# Editing an antibody against a YopX family protein

The target is a YopX family protein from Lactiplantibacillus plantarum, and the sequence used here may be a single domain of it. The binder is an antibody Fv, made of heavy-chain and light-chain variable domains.

Target sequence: MIKFRAWYMPFGKYGAMQEMVYSRASHILALAETEPEKYIPEQFTGLKDVNGRDIYVGDILEVTIDGAVQADKYLVKNVWDPHVWTEESDGYYAVSKMKVQGNVHENPELLEADK

Starting antibody: VH: EVKLEESGGGLVQPGGSMKLSCATSGFTFNLDVVDWVRQSPEKGLEWVAEIDSDGSSDATYYAESVKGRFTISRDDSKRRVYLQMNTLRAEDTGIYYCTGEYDGDYDFEYWGQGTLVTVSA VL: DVVMTQTPLSLPVSLGNQASISCRSSQSRLSKYDSIFIHWYLQKPGQSPKLLIYKASNRASGVPDRFSGSGSGTDFTLKISRVEAEDLGVYFCSQDLFEPYTFGSGTKLEIK

Co-folded model of the target and the binder:
């Protein structure tokens, strides 16, 4: 499943009015190709979190396996990230749960806890 | 030659369920993108859902007002797209169109004739 | 949500005269490329909408050249140079740039 969102920066990475935008993959990719300084495309991983939220590259997760937290502010960097599991990959080892807590653009403070 | 034909509308009580079907024909390949758009006197034309397919997997998108209640799906072997509507509300009343596009550059190129859905006690 | 505001909502016109319909997008922050996501439709009485103009200015197949579209940024215009009886109906603009994809409220073209 090929699906994207984009972080939209109408006045550049230091400018105001930045927001997450959603559209069909061909539209997001066309916008990012035409204006790469204004759009950061982020691919859908194919997975949903425990609340049914779509998980994208750039999301920050809490990851729990068998009730134990394995990662507490984990940034999804790519769609094959080992901390992002499908039901197929988890069916043998029981339960991997992911909860979206925010994303790197709207919630950068979540990644500052270790510094 | 491209034709879209909706079916499955009718009268349903609030809280009920209904499944719409869209038959597609008149082309060599299945449509890549199909949307459902509804029309009512109160809200005019309102986008409902989209399915975007590459033949092996489907990306689905929903308007916030129907998210969690409606499911768009497709069966390429039957050349059909479906809209499963659950937990129907009075505000879901309207004419439902399936719409498609052949080359992926813009939405709503081809429209069916519509099927009426009435949600009333 | 991107709001598409059409004016006028009702447009009475004499046959043979020019008609002009305006569509304004609430997304004022968009670049010059937003016109590729703006489209126009005609819904004749008792029919479903049909594509008329795509990407702001391109006529769909079979659309007479008396129809023209223009605009950029947030302001878009549909013009009919000489209105004929077959042109009567409701005209809608749309955007498919950002979800949810949205339509204008419509402009009803009527004979004066």
């Amino acid at each position: 499943m090929i699906k994207f969102r984009a972080w939209y920066m109408p006045f550049g990475k230091y400018g105001a009015m930045q927001e997450m935008v959603y559209s069909r993959a061909s539209h997001i990719l066309a916008l990012a190709e035409t204006e790469p300084e204004k759009y950061i495309p982020e691919q859908f991983t194919g997975l949903k979190d425990v609340n049914g939220r779509d998980i994208y590259v750039g999301d920050i997760l809490e990851v729990t396996i068998d009730g134990a937290v394995q990662a507490d502010k984990y940034l999804v960097k790519n769609v094959w990230d080992p901390h992002v599991w499908t039901e197929e990959s988890d069916g043998y080892y029981a339960v991997s749960k992911m909860k979206v807590q925010g994303n790197v653009h709207e919630n950068p403070e979540l990644l500052e806890a270790d510094k | 030659e491209v034709k879209l034909e909706e079916s499955g509308g009718g009268l349903v009580q609030p809280g009920g369920s209904m499944k719409l079907s869209c038959a597609t024909s008149g082309f060599t390949f299945n449509l890549d993108v199909v949307d459902w758009v509804r029309q009512s006197p109160e809200k005019g034309l309102e986008w409902v859902a989209e399915i975007d397919s590459d033949g092996s997997s489907d990306a689905t998108y929903y308007a916030e007002s129907v998210k969690g209640r409606f499911t768009i799906s497709r069966d390429d072997s039957k050349r059909r797209v479906y809209l499963q509507m659950n937990t129907l509300r009075a505000e879901d009343t309207g004419i439902y169109y399936c719409t498609g596009e052949y080359d992926g550059d813009y939405d709503f190129e081809y429209w069916g004739q519509g099927t009426l859905v009435t949600v009333s006690a | 949500d991107v709001v598409m505001t059409q004016t006028p909502l009702s447009l009475p016109v004499s046959l043979g005269n020019q008609a002009s319909i305006s569509c304004r997008s609430s997304q004022s922050r968009l670049s010059k490329y937003d016109s590729i996501f703006i489209h126009w439709y005609l819904q004749k009485p008792g029919q479903s909408p049909k594509l008329l103009i795509y990407k702001a200015s391109n006529r769909a197949s079979g659309v007479p050249d008396r129809f023209s579209g223009s605009g950029s940024g947030t302001d878009f215009t549909l013009k009919i140079s000489r209105v004929e009886a077959e042109d009567l109906g409701v005209y809608f603009c749309s955007q498919d740039l950002f979800e949810p994809y949205t339509f204008g409220s419509g402009t009803k073209l009527e004979i004066k």

The site spans a target loop carrying Y22, S23 and R24, strand residues Y8, E19, V21 and Y39, helical residues H27, L31 and T34, and loop positions such as M1, K3 and E35. At the start, the heavy chain meets M1, K3 and R24, while light-chain CDR-L1 and CDR-L3 cover most of the rest. Numbering runs sequentially along each chain rather than following an antibody scheme.

All structures and binding changes here are computed predictions, not measurements. Each variant is compared with the parent sequence, meaning the best design so far.

## 1. Light-chain R29->K

Light-chain R29, in CDR-L1, forms a salt bridge with target E19, rests against M17 and hydrogen-bonds to Y8 through its backbone. What happens with the edit R29->K?

The variant scores level with the parent sequence, which stays in place. Its placement on the target is too uncertain to assign contacts. Lysine keeps the positive charge, which may be why the exchange matters little.

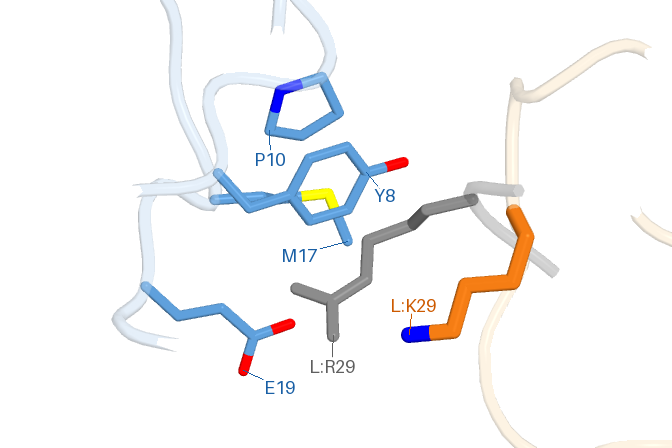
Light-chain R29->K beside target Y8, P10, M17 and E19, with the old side chain gray, the new one orange and target residues blue. Dashes in these pictures mark polar contacts in a single prediction; the description keeps to bonds found in a majority of the models.

## 2. Heavy-chain Y106->T and light-chain F37->I

Heavy-chain Y106, in CDR-H3, grazes target R24, and light-chain F37, in CDR-L1, lies against target H27 and L31. How does the antibody fare with Y106->T and F37->I?

It ranks about the same, and neither edit is kept. Neither smaller side chain holds a steady contact, and several contacts disappear elsewhere. Light-chain L97 now leans on target H27, perhaps making up for some of the lost packing.

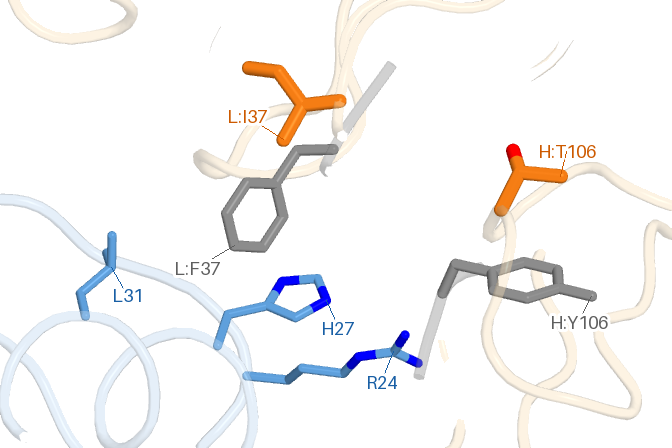
Light-chain F37->I and heavy-chain Y106->T, with target R24, H27 and L31.

## 3. Light-chain L30->K and E99->R

Light-chain L30, in CDR-L1, only brushes target Y8. Light-chain E99, in CDR-L3, sits against target Y22 and S23, with a backbone-to-backbone hydrogen bond to Y22. What do L30->K and E99->R do together?

They give a poorer predicted binder and are set aside. No reliable pose emerges. Added positive charge near target R24 could be unfavorable, but this variant alone cannot separate the edits.

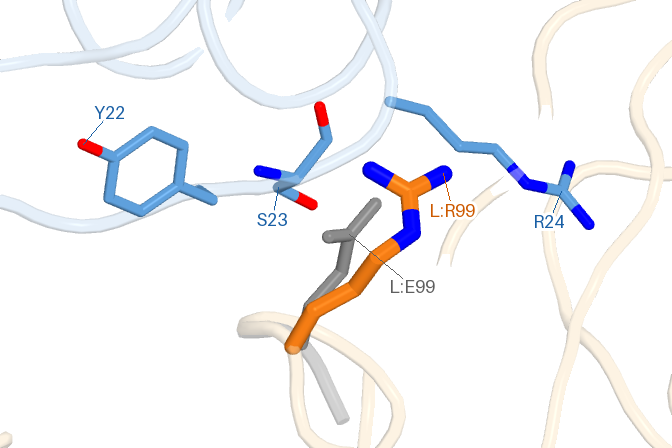
Light-chain E99->R with target Y22, S23 and R24.

## 4. Light-chain L30->K

Light-chain L30 still has only its faint contact with target Y8. What does L30->K do by itself?

The ranking is essentially unchanged, so the parent sequence stands. The backbone hydrogen bond to target Y8 passes from light-chain R29 to K30, and light-chain K32 settles against target E35. Since this edit is tolerated alone, the previous drop probably comes from E99->R or from the combination.

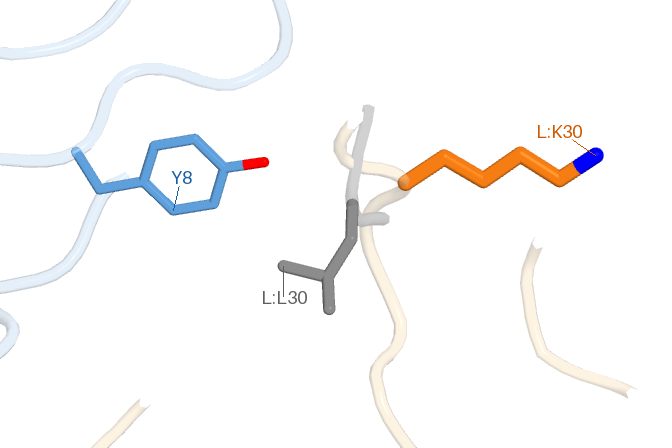
Light-chain L30->K with target Y8.

## 5. Heavy-chain D105->S

Heavy-chain D105, in CDR-H3, makes glancing contact with target R24 and H27. What follows from D105->S?

The variant scores on a par with the parent sequence and is not adopted. Serine finds no lasting contact. The aspartate seems too peripheral for its charge to count for much.

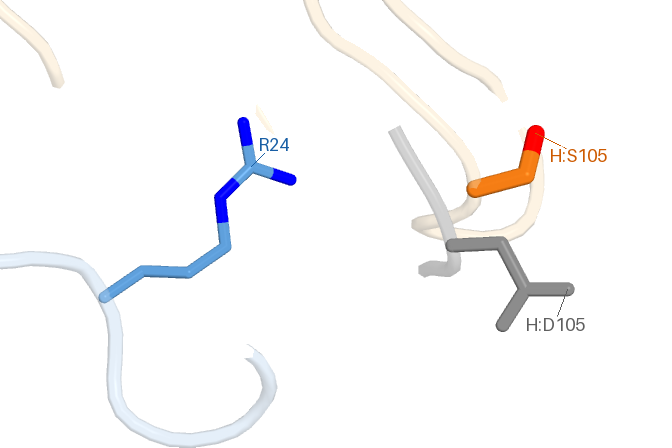
Heavy-chain D105->S with target R24.

## 6. Light-chain S31->P and F98->L

Light-chain S31, in CDR-L1, hydrogen-bonds to target E35, while light-chain F98, in CDR-L3, covers target V21. Where do S31->P and F98->L leave the design?

It is a better predicted binder and becomes the parent sequence. L98 still packs against V21, whereas P31 makes no steady contact. Light-chain Y33 gains a hydrogen bond to target T34, but light-chain Y101 loses its bonds to S23 and R24, and light-chain D96 stops packing on H27.

The contacts do not readily explain the gain. Proline may steady its loop, or leucine may fit V21 more comfortably, and neither edit is tested alone.

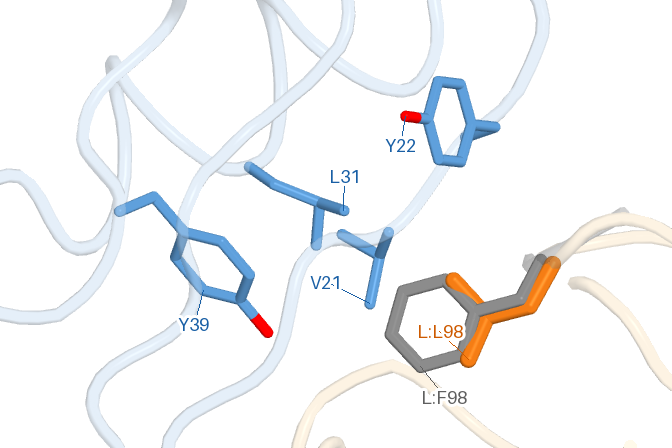
Light-chain F98->L with target V21, Y22, L31 and Y39.

## 7. Heavy-chain V33->Y

Heavy-chain V33, in CDR-H1, presses against target R24. How does V33->Y, which puts an aromatic ring there, compare?

It ranks lower, and valine stays. The tyrosine still touches R24, while light-chain Y33 loses its bond to target T34 and light-chain L97 picks up H27. A large ring may crowd the space around the arginine and shift the fit.

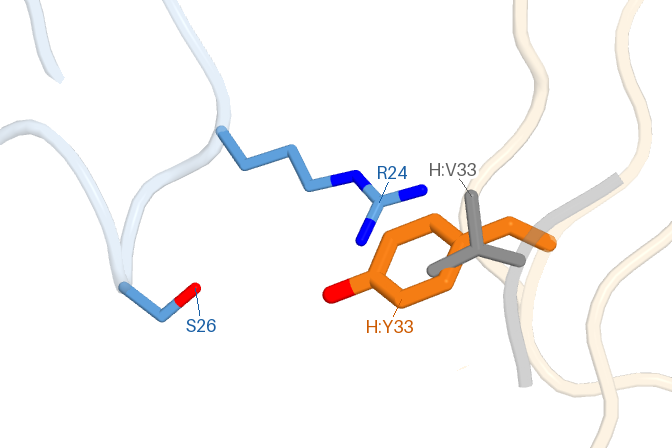
Heavy-chain V33->Y with target R24 and S26.

## 8. Light-chain Y101->A

In the parent sequence, light-chain Y101 of CDR-L3 only skims target S23 and R24. What is the effect of Y101->A?

The variant scores far below its parent and is discarded, with no dependable pose to inspect. Such light contacts cannot account for so large a fall. The ring may support CDR-L3 or the junction of the two antibody domains, a job that alanine's methyl group could not do.

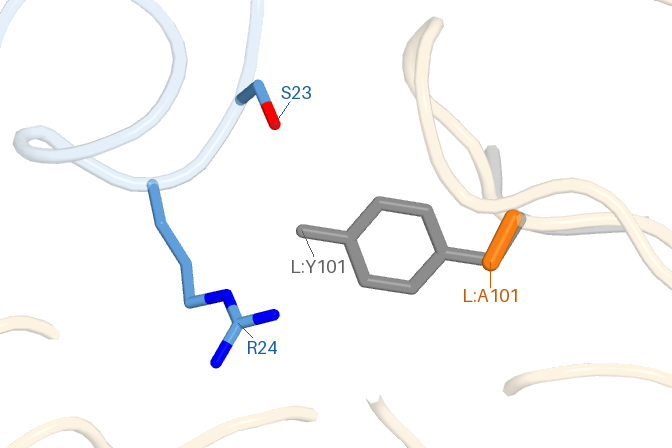
Light-chain Y101->A, laid onto the parent sequence's pose, with target S23 and R24.

## 9. Heavy-chain S57->D and D107->E

Heavy-chain S57, in CDR-H2, touches target M1 and hydrogen-bonds to its backbone. Heavy-chain D107, in CDR-H3, forms a salt bridge with target R24. How do S57->D and D107->E perform?

The pair ranks lower and is dropped. The pose is unresolved, so any reason is tentative. Aspartate may suit the contact with M1 less well than neutral serine, or the longer glutamate may fit poorly beside R24.

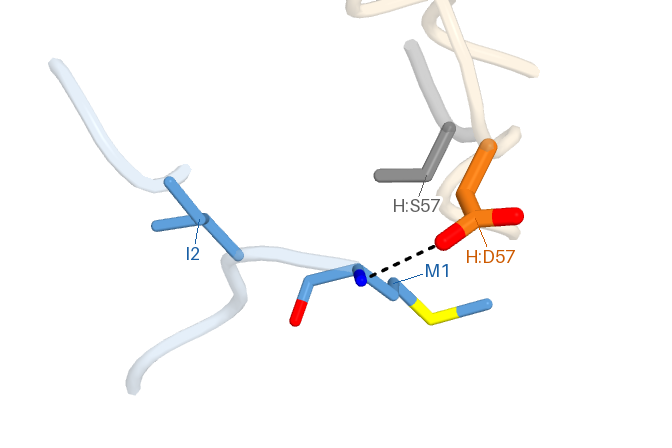
Heavy-chain S57->D with target M1 and I2.

## 10. Light-chain R29->Y

Light-chain R29 now rests on target Y8 and keeps its salt bridge with E19. What comes of the edit R29->Y?

This is a far better predicted binder, and it takes over as the parent sequence. Y29 packs against target Y8, hydrogen-bonds to E19 and adds a bond from its backbone to Y39. Elsewhere, light-chain L97 gains packing on target H27, and light-chain Y33 loses its bond to T34.

Tyrosine probably suits these strand residues because it combines a flat, rigid surface for Y8 with a hydroxyl for E19. Positive charge appears unnecessary here, and the lysine tried earlier offers no ring.

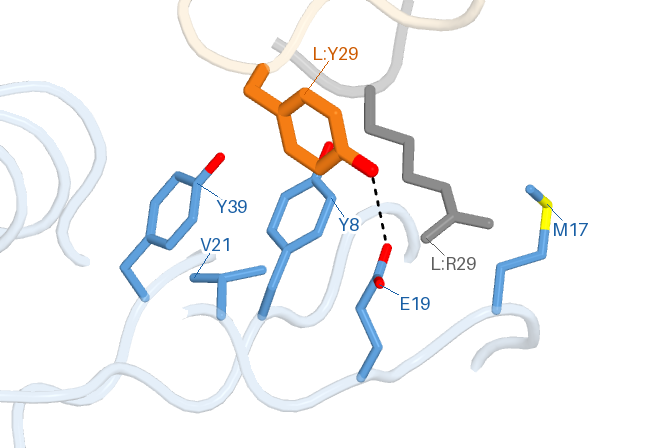
Light-chain R29->Y with target Y8, M17, E19, V21 and Y39.

## 11. Heavy-chain D107->S and light-chain E99->F

Heavy-chain D107 pairs with the charge of target R24. Light-chain E99 lies along target Y22 and S23, bonded to Y22 backbone to backbone. What results from D107->S and E99->F?

The variant scores above the parent sequence, and both edits are carried forward. S107 hydrogen-bonds to R24 in place of the salt bridge. F99 keeps the earlier contacts and extends its packing to R24, and light-chain Y101 hydrogen-bonds to that arginine again.

An aromatic ring can lie favorably against an arginine, and with heavy-chain E101 still supplying negative charge, D107 may be dispensable. Either edit, or both, could be responsible.

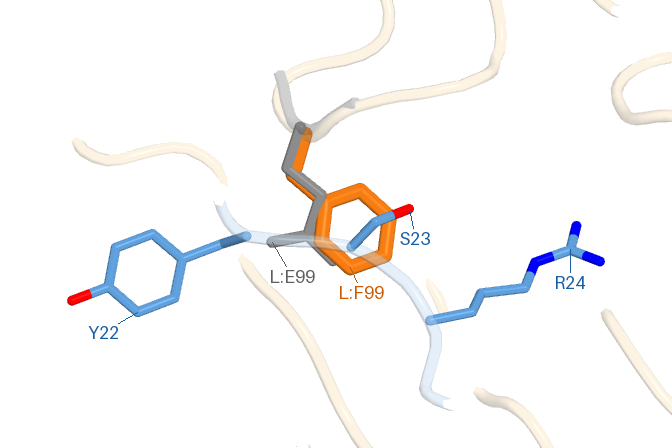
Light-chain E99->F with target Y22, S23 and R24.

## 12. Heavy-chain A59->M and light-chain Q27->L

Heavy-chain A59, in CDR-H2, sits against target K3. Light-chain Q27, in CDR-L1, is at the fringe of target Y8, P10, M17 and E19. What do A59->M and Q27->L bring?

The result is a poorer predicted binder, so the parent sequence is retained. M59 reaches M1 as well as K3, and L27 packs against Y8. However, light-chain Y29 loses its hold on Y8, E19 and Y39. The new hydrophobic contacts may come at the tyrosine's expense, though neither edit can be singled out.

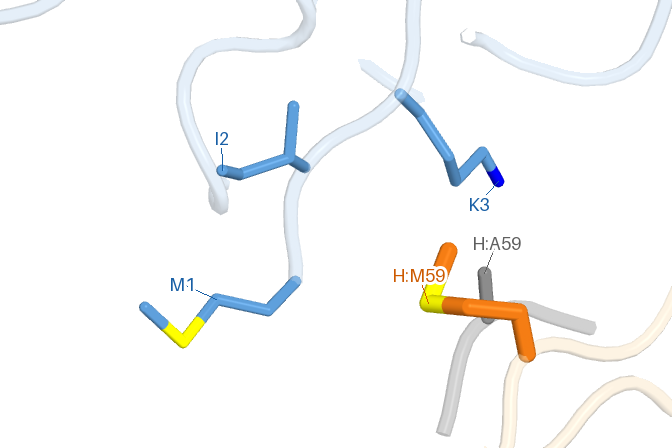
Heavy-chain A59->M with target M1, I2 and K3.

## 13. Heavy-chain S107->P and light-chain Y29->Q

Heavy-chain S107 hydrogen-bonds to target R24, and light-chain Y29 engages target Y8, E19 and Y39. How does a variant with S107->P and Y29->Q rank?

It ranks much lower, and neither edit is kept. P107 has no stable contact, and Q29 touches Y8 without the bonds to E19 and Y39. Proline lacks a hydroxyl and restricts the backbone, while glutamine lacks tyrosine's ring and reach, so both may contribute.

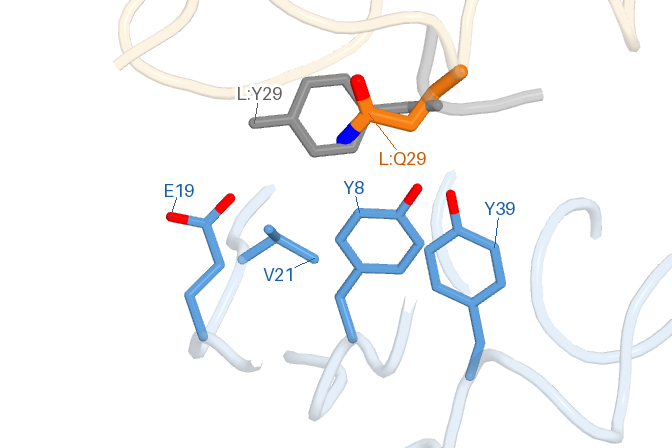
Light-chain Y29->Q with target Y8, E19, V21 and Y39.

## 14. Light-chain L30->P and F99->L

Light-chain L30 now nestles against target L31 and T34, while light-chain F99 spans target Y22, S23 and R24. What happens with L30->P and F99->L?

The variant scores far below the parent sequence, which remains. P30 contacts L31 and E35, and L99 keeps Y22 and S23 but no longer reaches R24. Heavy-chain Y61 gains packing on target S23, while light-chain Y29 loses Y8, E19 and Y39. Proline may distort the loop beside that tyrosine, and the missing ring at position 99 may add to the cost.

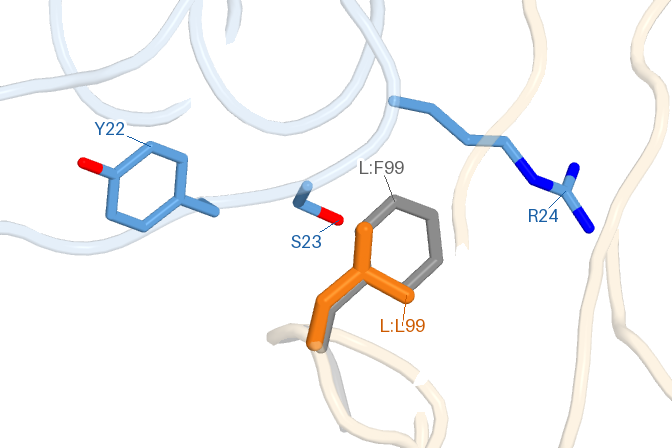
Light-chain F99->L with target Y22, S23 and R24.

## The best design

Variant 11 is the best overall. It carries heavy-chain D107->S and light-chain R29->Y, S31->P, F98->L and E99->F. It is a far better predicted binder than the starting antibody, and its interface is modelled with confidence.

Final antibody: VH: EVKLEESGGGLVQPGGSMKLSCATSGFTFNLDVVDWVRQSPEKGLEWVAEIDSDGSSDATYYAESVKGRFTISRDDSKRRVYLQMNTLRAEDTGIYYCTGEYDGDYSFEYWGQGTLVTVSA VL: DVVMTQTPLSLPVSLGNQASISCRSSQSYLPKYDSIFIHWYLQKPGQSPKLLIYKASNRASGVPDRFSGSGSGTDFTLKISRVEAEDLGVYFCSQDLLFPYTFGSGTKLEIK

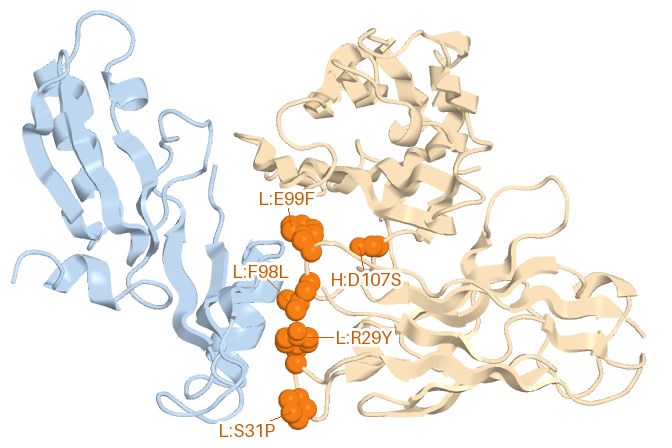
The whole final complex, with the target pale blue, the binder pale orange and the side chains that differ from the start as orange spheres.

## What this target wants from a binder

The predictions favor surrounding target R24 with a mixture of side chains. Heavy-chain E50 and E101 supply salt bridges, heavy-chain S107 and light-chain Y101 supply hydrogen bonds, and heavy-chain V33 and Y61 pack against it along with light-chain F99.

At target Y8, E19 and Y39, they favor tyrosine at light-chain 29, the clearest gain from a single edit. Hydrophobic light-chain residues cover the neighboring surface, with L98 on target V21, L97 on H27 and L31, and L30 on L31 and T34. Backbone hydrogen bonds tie CDR-L3 to target Y22, S23 and H27, and heavy-chain T60 to target K3.

The predictions argue against tyrosine at heavy-chain 33, alanine at light-chain 101 and probably arginine at light-chain 99. Proline at light-chain 30 or heavy-chain 107 is suspect, although each is tested only in a pair. They also disfavor edits that dislodge light-chain Y29, even when those edits add contacts of their own.